Scientist: The target is a Trm112 family protein from Rhodanobacteraceae.

Target sequence: MDKRLLDILCCPVSKVPVRPLQRQELDALNKAIAAGQVQTVAGVAVQAALSEGLVTTDRKVIYRVEDGIPVMLPEEGIGTLQLTDFPAAA

Starting binder: MSRILKKLEKLINELKRIIKEDPGNRPARRLLDFVKIVFFLVEAGLMTPEVAKTFKELVKRWLEIPGLDPRVAKVVNEMVKILEELENQ

A model of the two together, with the target as the first chain:
């Protein structure tokens, strides 16, 4: 994903800045997706594993990145409380 | 609502009609997400000339899709015009 976009993107709901998911965060998300435990804010099941994504800097919401395009829409957010293995802040 | 936001909303509605008529039209579904993201950035005051140039380059990739739905191509070309306006402001 283009680095210039990372500097300006924020959550469309809270306006909190976003950053790329770290590898451990992505692995936890994909593990939960494989277990059928992940829904978007709209209540739609997330079925496909991700190769990249964005998380708010407060670590509350994830947005998927598809073919380098961040899906920064309120209804597409993924709350991190669903993710039992989501890494704690370092 | 700004003139650019009204144009983007019109394109969003057109893409929704295309998807309703052809639910398997993946390029249209992907373009709808793209236009909504541009809408958000403009509405939030986050669209700069440099970002607009980047998004213009991204949206032109749709035109390389073999057999692209002509209705979707029309929306892409309208997006290029909008993003050129934003690039030159």
């Amino acid at each position: 994903m283009d680095k210039r976009l990372l500097d300006i993107l924020c959550c469309p709901v809270s306006k909190v800045p976003v950053r790329p998911l770290q590898r451990q965060e992505l692995d936890a998300l994909n593990k939960a997706i494989a277990a059928g435990q992940v829904q978007t804010v709209a209540g739609v099941a997330v079925q496909a594993a991700l190769s990249e994504g964005l998380v708010t800097t407060d670590r509350k919401v994830i947005y998927r990145v598809e073919d380098g395009i961040p899906v920064m829409l309120p209804e597409e957010g993924i709350g991190t409380l669903q993710l039992t293995d989501f890494p704690a802040a370092a | 609502m700004s003139r650019i936001l009204k144009k983007l909303e019109k394109l969003i509605n057109e893409l929704k009609r295309i998807i309703k008529e052809d639910p398997g039209n993946r390029p249209a579904r992907r373009l709808l997400d793209f236009v909504k993201i541009v809408f958000f950035l403009v509405e939030a005051g986050l669209m700069t000339p440099e970002v607009a140039k980047t998004f213009k380059e991204l949206v032109k990739r749709w035109l390389e899709i073999p057999g692209l739905d002509p209705r979707v191509a029309k929306v892409v070309n309208e997006m290029v015009k909008i993003l050129e306006e934003l690039e030159n402001q």

Colleague: However plausible, the structures and binding effects here are computed, not measured.

Scientist: What does the first step, Phe55Tyr with Trp62His in the binder's helix 3, do?

Colleague: It is predicted to impair binding, so the start remains the running best. Phe55 rests against target Leu5, and Trp62 against target Ile69. The variant cannot be placed reliably, but more polar rings may suit those hydrophobic partners less well.

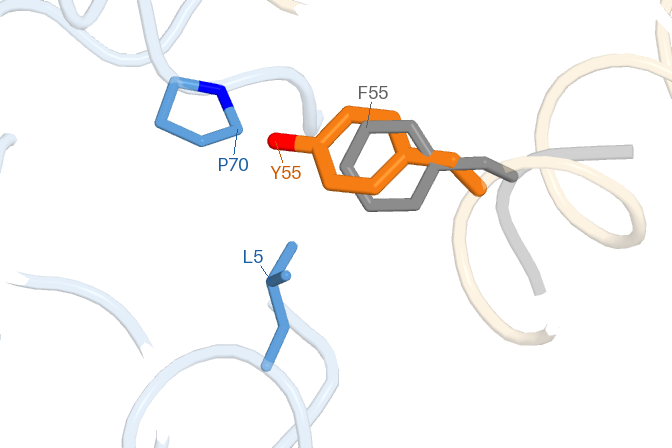
Phe55Tyr near target Leu5 and Pro70, with the old side chain gray, the new one orange and target residues blue. Throughout, dashed lines are the polar contacts of just the one model drawn; the text goes by what most predictions agree on, which may be fewer bonds.

Scientist: And Lys36Gln with Phe40Tyr, in helix 2?

Colleague: That is a poorer predicted binder. Lys36 touches target Leu73 and forms a salt bridge with Glu75, while Phe40 covers target Cys10 and Pro12. The new arrangement is uncertain, and either mutation could be responsible.

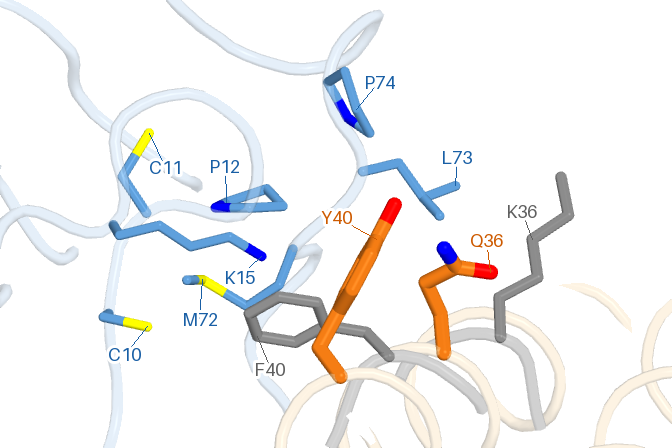
Phe40Tyr and Lys36Gln beside target Cys10, Pro12 and Leu73.

Scientist: What about Phe40Trp with Thr54Asn?

Colleague: The pair is predicted to impair binding. It enlarges the ring facing target Cys10 and Pro12, and replaces a threonine that touches target Asp2 and hydrogen-bonds to Arg4. Without a dependable model of the complex, the cause stays open.

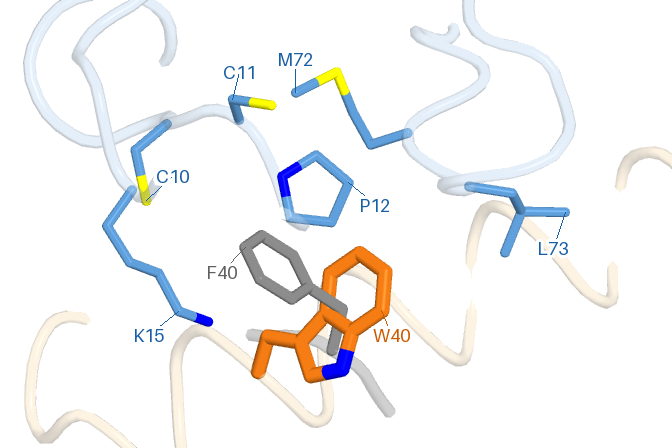
Phe40Trp with target Cys10, Pro12 and Leu73.

Scientist: How do Arg17Lys and Ile37Val fare?

Colleague: Predicted binding is about the same, and neither is kept. Position 17, in helix 1, has no lasting contact with either side chain. Val37 retains the isoleucine's contact with target Val71 and adds Leu73, so a smaller branched residue seems tolerated.

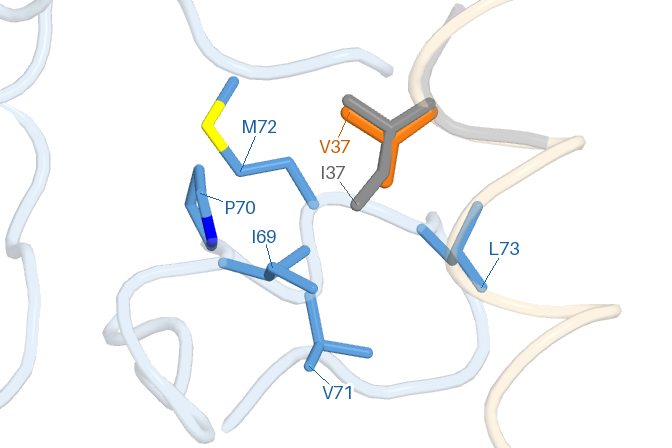
Ile37Val beside target Val71 and Leu73.

Scientist: Next, Asp33Tyr with Phe34Ile?

Colleague: They leave predicted binding essentially level, so the start stays. In helix 2, Asp33 lies against target Leu73 and Phe34 against target Ile69. The variant's placement is doubtful, so contacts cannot explain the tie.

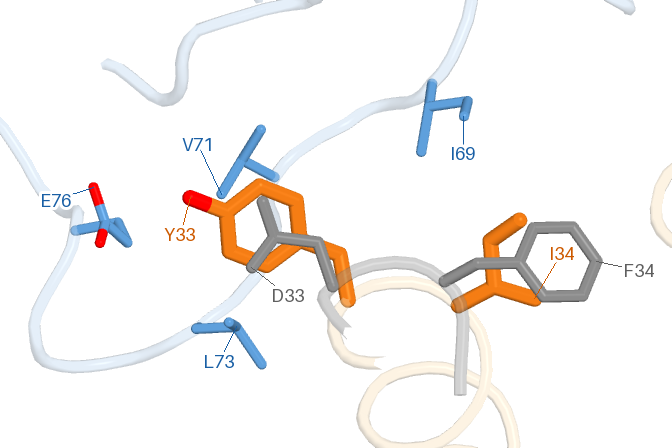
Asp33Tyr and Phe34Ile near target Ile69, Val71 and Leu73.

Scientist: What does Glu50Lys do in helix 3?

Colleague: It makes a poorer predicted binder. Glu50 only grazes target Arg4, but reversing its charge could turn attraction into repulsion. That is an inference, since the variant has no trustworthy bound structure.

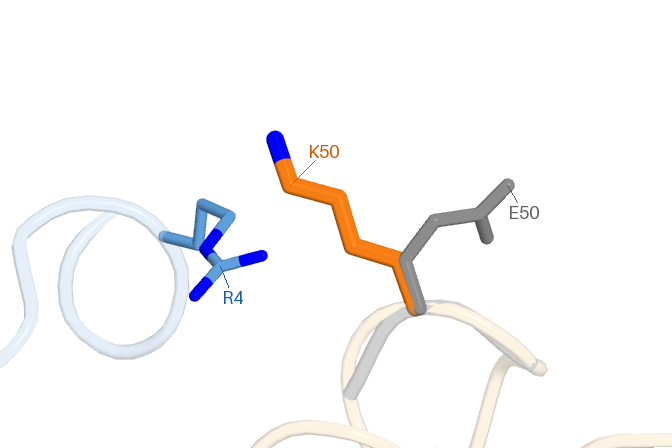
Glu50Lys near target Arg4, with the variant laid onto the earlier design's pose.

Scientist: And Arg30Tyr with Phe55Ile?

Colleague: This step is predicted to impair binding. Tyrosine cannot reproduce Arg30's salt bridge with target Asp67, and isoleucine offers target Leu5 less surface than Phe55 does. Either could matter, and the new contacts are unresolved.

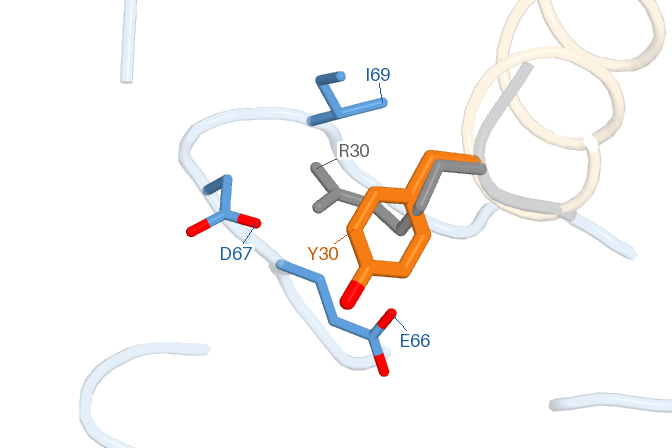
Arg30Tyr near target Glu66, Asp67 and Ile69, with the variant laid onto the earlier design's pose.

Scientist: What happens with Val51Lys, in helix 3?

Colleague: It is predicted to improve binding greatly, and gives the new running best. Val51 touches target Leu5 and Ile8; lysine keeps only Ile8, and the binder shifts. Binder Arg26 gains a salt bridge with target Asp67, and binder Arg30 settles against target Glu66 and Ile69. Meanwhile binder Lys36 loses its bridge to target Glu75, and binder Thr54 leaves target Asp2. Lysine's long carbon chain can cover a hydrophobic neighbor while its charge stays exposed, but the benefit may come largely from the repositioning.

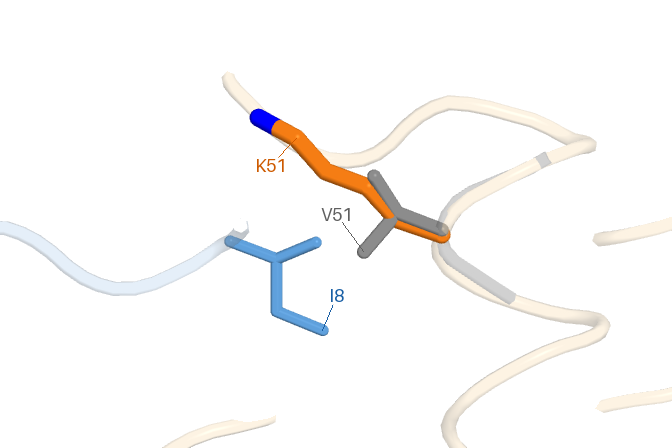
Val51Lys beside target Ile8, with the old binder laid onto the new pose.

Scientist: With Lys51 in place, what does Lys36Glu do?

Colleague: The result is a far poorer predicted binder. Lys36 still leans on target Leu73, whereas the glutamate variant has no reliable placement. Perhaps a negative charge is unwelcome near target Glu75, the lysine's former partner.

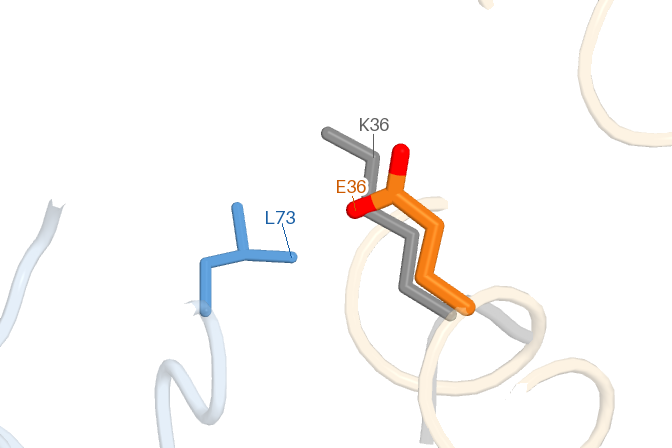
Lys36Glu beside target Leu73.

Scientist: How about Ala44Ser with Phe55Ile?

Colleague: Predicted binding hardly moves, and the pair is dropped. Either residue at 44 just brushes target Lys15. Ile55 keeps target Ile8 but gives up Leu5, which binder Phe34 now contacts, possibly compensating.

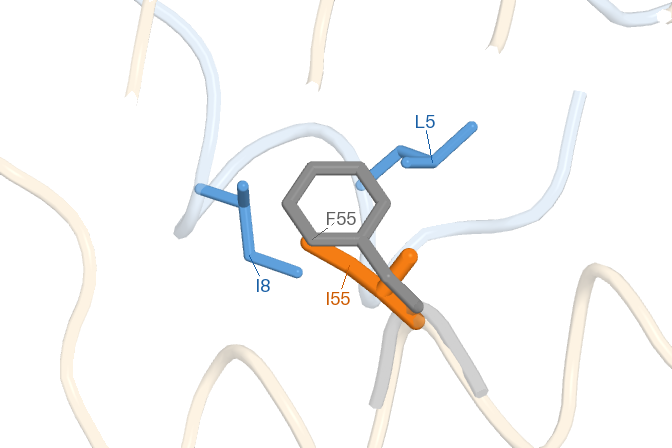
Phe55Ile with target Leu5 and Ile8.

Scientist: And Phe40Trp by itself?

Colleague: It makes no real difference to predicted binding, so Phe40 stays. Both rings lie against target Cys10, Pro12 and Lys15. The patch apparently accommodates the larger indole without rewarding it.

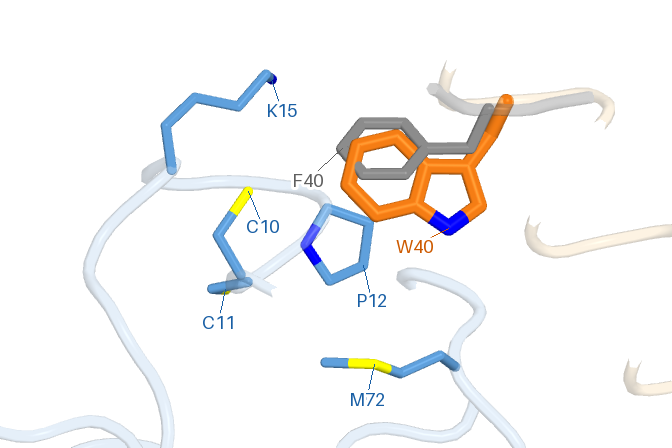
Phe40Trp beside target Cys10, Pro12 and Lys15.

Scientist: What does Arg61Trp do in helix 3?

Colleague: It is predicted to impair binding severely. Arg61 forms a salt bridge with target Asp2, despite sitting near the positive target Arg4. The tryptophan variant cannot be positioned with confidence. Losing the bridge is a likely cause, though the bulky ring may also fit badly.

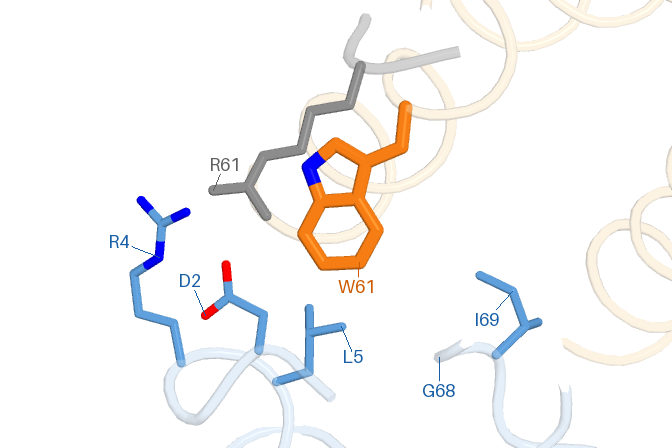
Arg61Trp near target Asp2, Arg4 and Leu5.

Scientist: And Leu58Ile, in the same helix?

Colleague: Predicted binding is much the same, so leucine remains. Both isomers touch target Asp2 and Leu5, suggesting that the branch point matters little, although binder Thr54 loses contact with target Ile8.

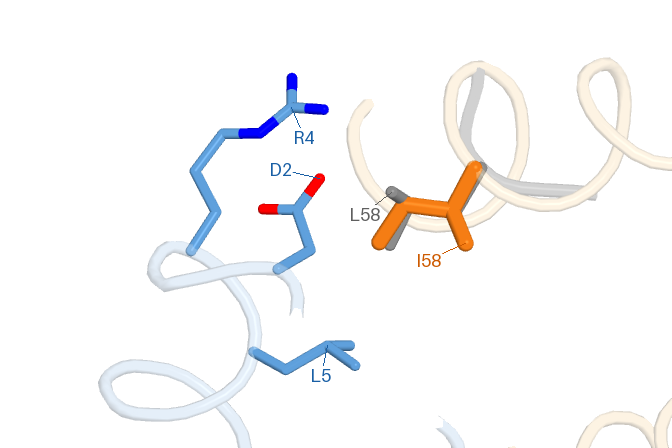
Leu58Ile with target Asp2, Arg4 and Leu5.

Scientist: What about Lys36Gln alone?

Colleague: That is a better predicted binder, and becomes the running best. Glutamine lies against target Leu73 just as lysine does, and binder Thr54 loses target Ile8, so the contacts do not explain the gain. With the bridge to target Glu75 already gone, a neutral side chain may be easier to bury partly than either charge. The earlier step containing this mutation also carries Phe40Tyr and precedes the shift.

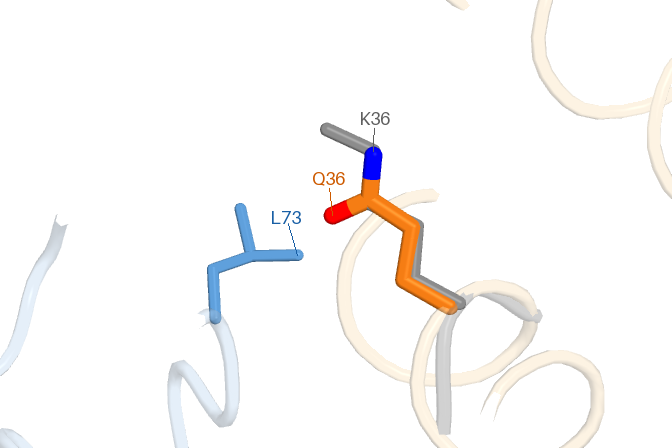
Lys36Gln beside target Leu73.

Scientist: Next, Asp33Leu with Leu41Gln, both in helix 2?

Colleague: Together they are predicted to improve binding, and both join the running best. Asp33 only skims target Ile69, Pro70 and Val71, whereas leucine nestles against Ile69 and Val71. Leu41 scarcely reaches target Ile8, whereas glutamine hydrogen-bonds to the backbone of target Cys10. Each looks like a closer chemical match, but neither can be credited alone.

Nearby, binder Arg30 gains a hydrogen bond to the target's Asp67 backbone, and binder Phe40 adds target Leu73 and Pro74. Binder Arg30, Phe34 and Ile37 lose target Glu66, Ile69 and Leu9, respectively.

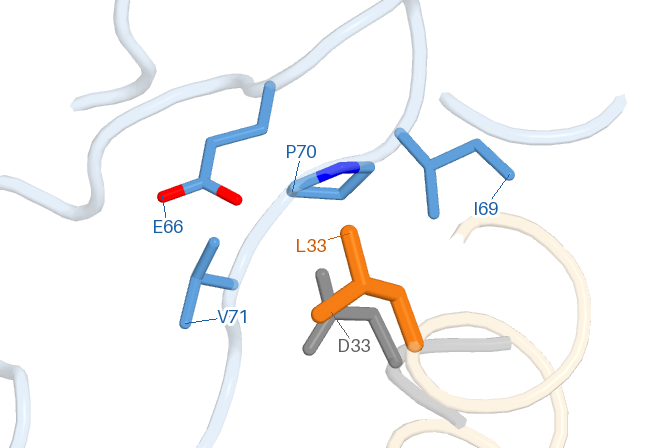
Asp33Leu near target Ile69, Pro70 and Val71.

Scientist: How do Arg30Tyr and Leu46Tyr fare?

Colleague: They make a much poorer predicted binder. Tyr30 still touches target Asp67 and Ile69, but lacks arginine's salt bridge and backbone hydrogen bond. In the binder's loop, Tyr46 keeps leucine's contacts with target Cys10 and Lys15, yet binder Gln41 loses its hydrogen bond. New contacts from binder Ile37 to target Leu9 and Met72 apparently cannot offset these polar losses.

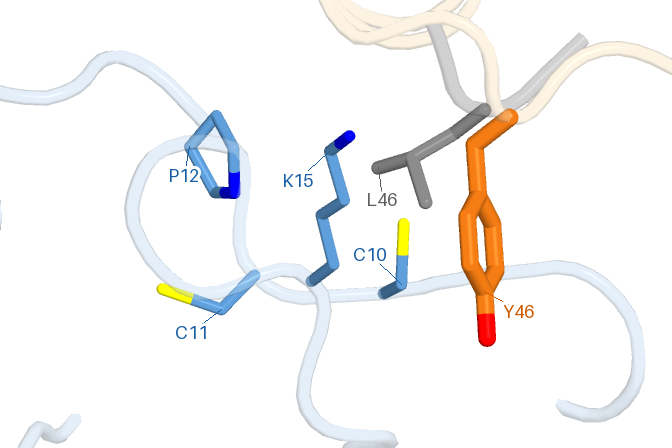
Leu46Tyr beside target Cys10, Pro12 and Lys15.

Scientist: And Arg26Asn with Arg30His?

Colleague: These are predicted to impair binding sharply. Both helix 2 arginines form salt bridges with target Asp67. Asn26 makes no persistent contact, while His30 hydrogen-bonds to that aspartate and still touches target Ile69. Removing both positive partners plausibly explains the drop.

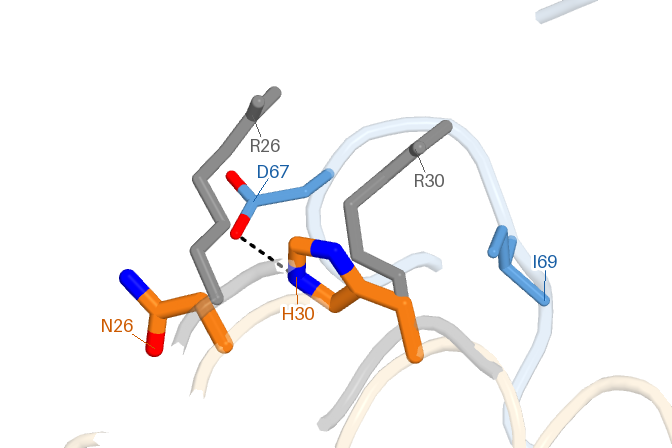
Arg30His and Arg26Asn near target Asp67 and Ile69.

Scientist: What does Thr54Gln do?

Colleague: Predicted binding is effectively unchanged, and threonine stays. Both residues reach target Ile8 from helix 3, and the longer amide finds no additional partner.

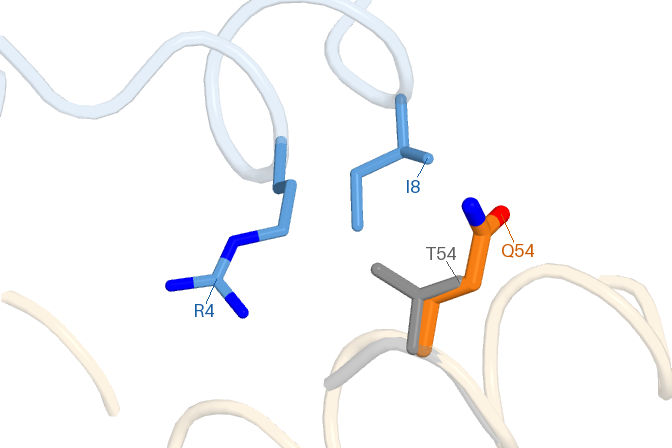
Thr54Gln with target Arg4 and Ile8.

Scientist: And Arg30His alone?

Colleague: It gives a poorer predicted binder. Histidine touches target Asp67 and Ile69 and hydrogen-bonds to the aspartate, but arginine's salt bridge and backbone bond are gone. A shorter, mostly neutral side chain seems an incomplete substitute. The penalty is smaller than with Arg26Asn included, suggesting that binder Arg26 contributes too.

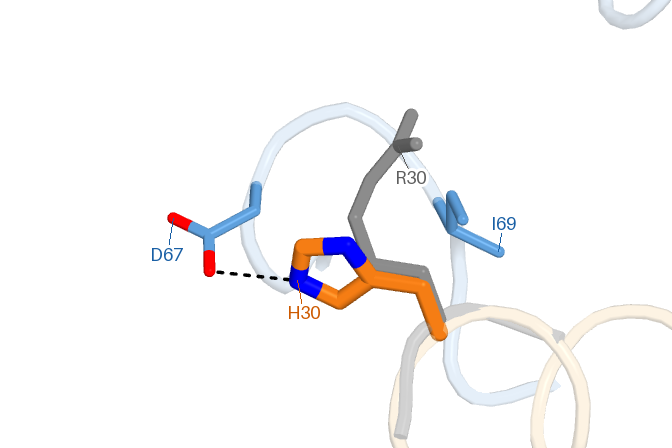
Arg30His beside target Asp67 and Ile69.

Scientist: Which design is best overall?

Colleague: The one carrying Asp33Leu, Lys36Gln, Leu41Gln and Val51Lys. It is a far better predicted binder than the start, with a confidently modelled interface.

Its sequence: MSRILKKLEKLINELKRIIKEDPGNRPARRLLLFVQIVFFQVEAGLMTPEKAKTFKELVKRWLEIPGLDPRVAKVVNEMVKILEELENQ

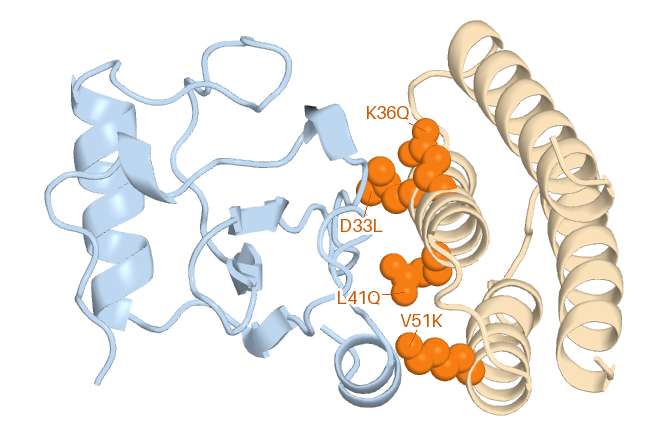
The whole final complex, with the target pale blue, the binder pale orange and side chains that differ from the start as orange spheres.

Scientist: So what does this target want from a binder?

Colleague: The predictions favor arginines facing its aspartates: binder Arg26 and Arg30 at target Asp67, and binder Arg61 at target Asp2. They also favor a hydrophobic face. Binder Leu33, Ile37 and Trp62 cover the target stretch from Ile69 to Val71, while binder Phe55 and Leu58 meet the target helix around Leu5. An aromatic ring at binder position 40 lies on target Pro12, and binder Leu46 rests on target Cys10 and Lys15.

Long polar side chains have their places too. Binder Lys51, which brings the largest predicted gain, ends up both touching target Ile8 and hydrogen-bonding to its backbone. Neutral Gln36 is favored beside target Leu73, and Gln41, assessed only together with Leu33, reaches the target's Cys10 backbone.

The predictions argue against replacing those arginines or putting glutamate at binder position 36 and, in the starting design, against lysine at 50. Simply enlarging binder residue 40 or 54 brings no predicted benefit.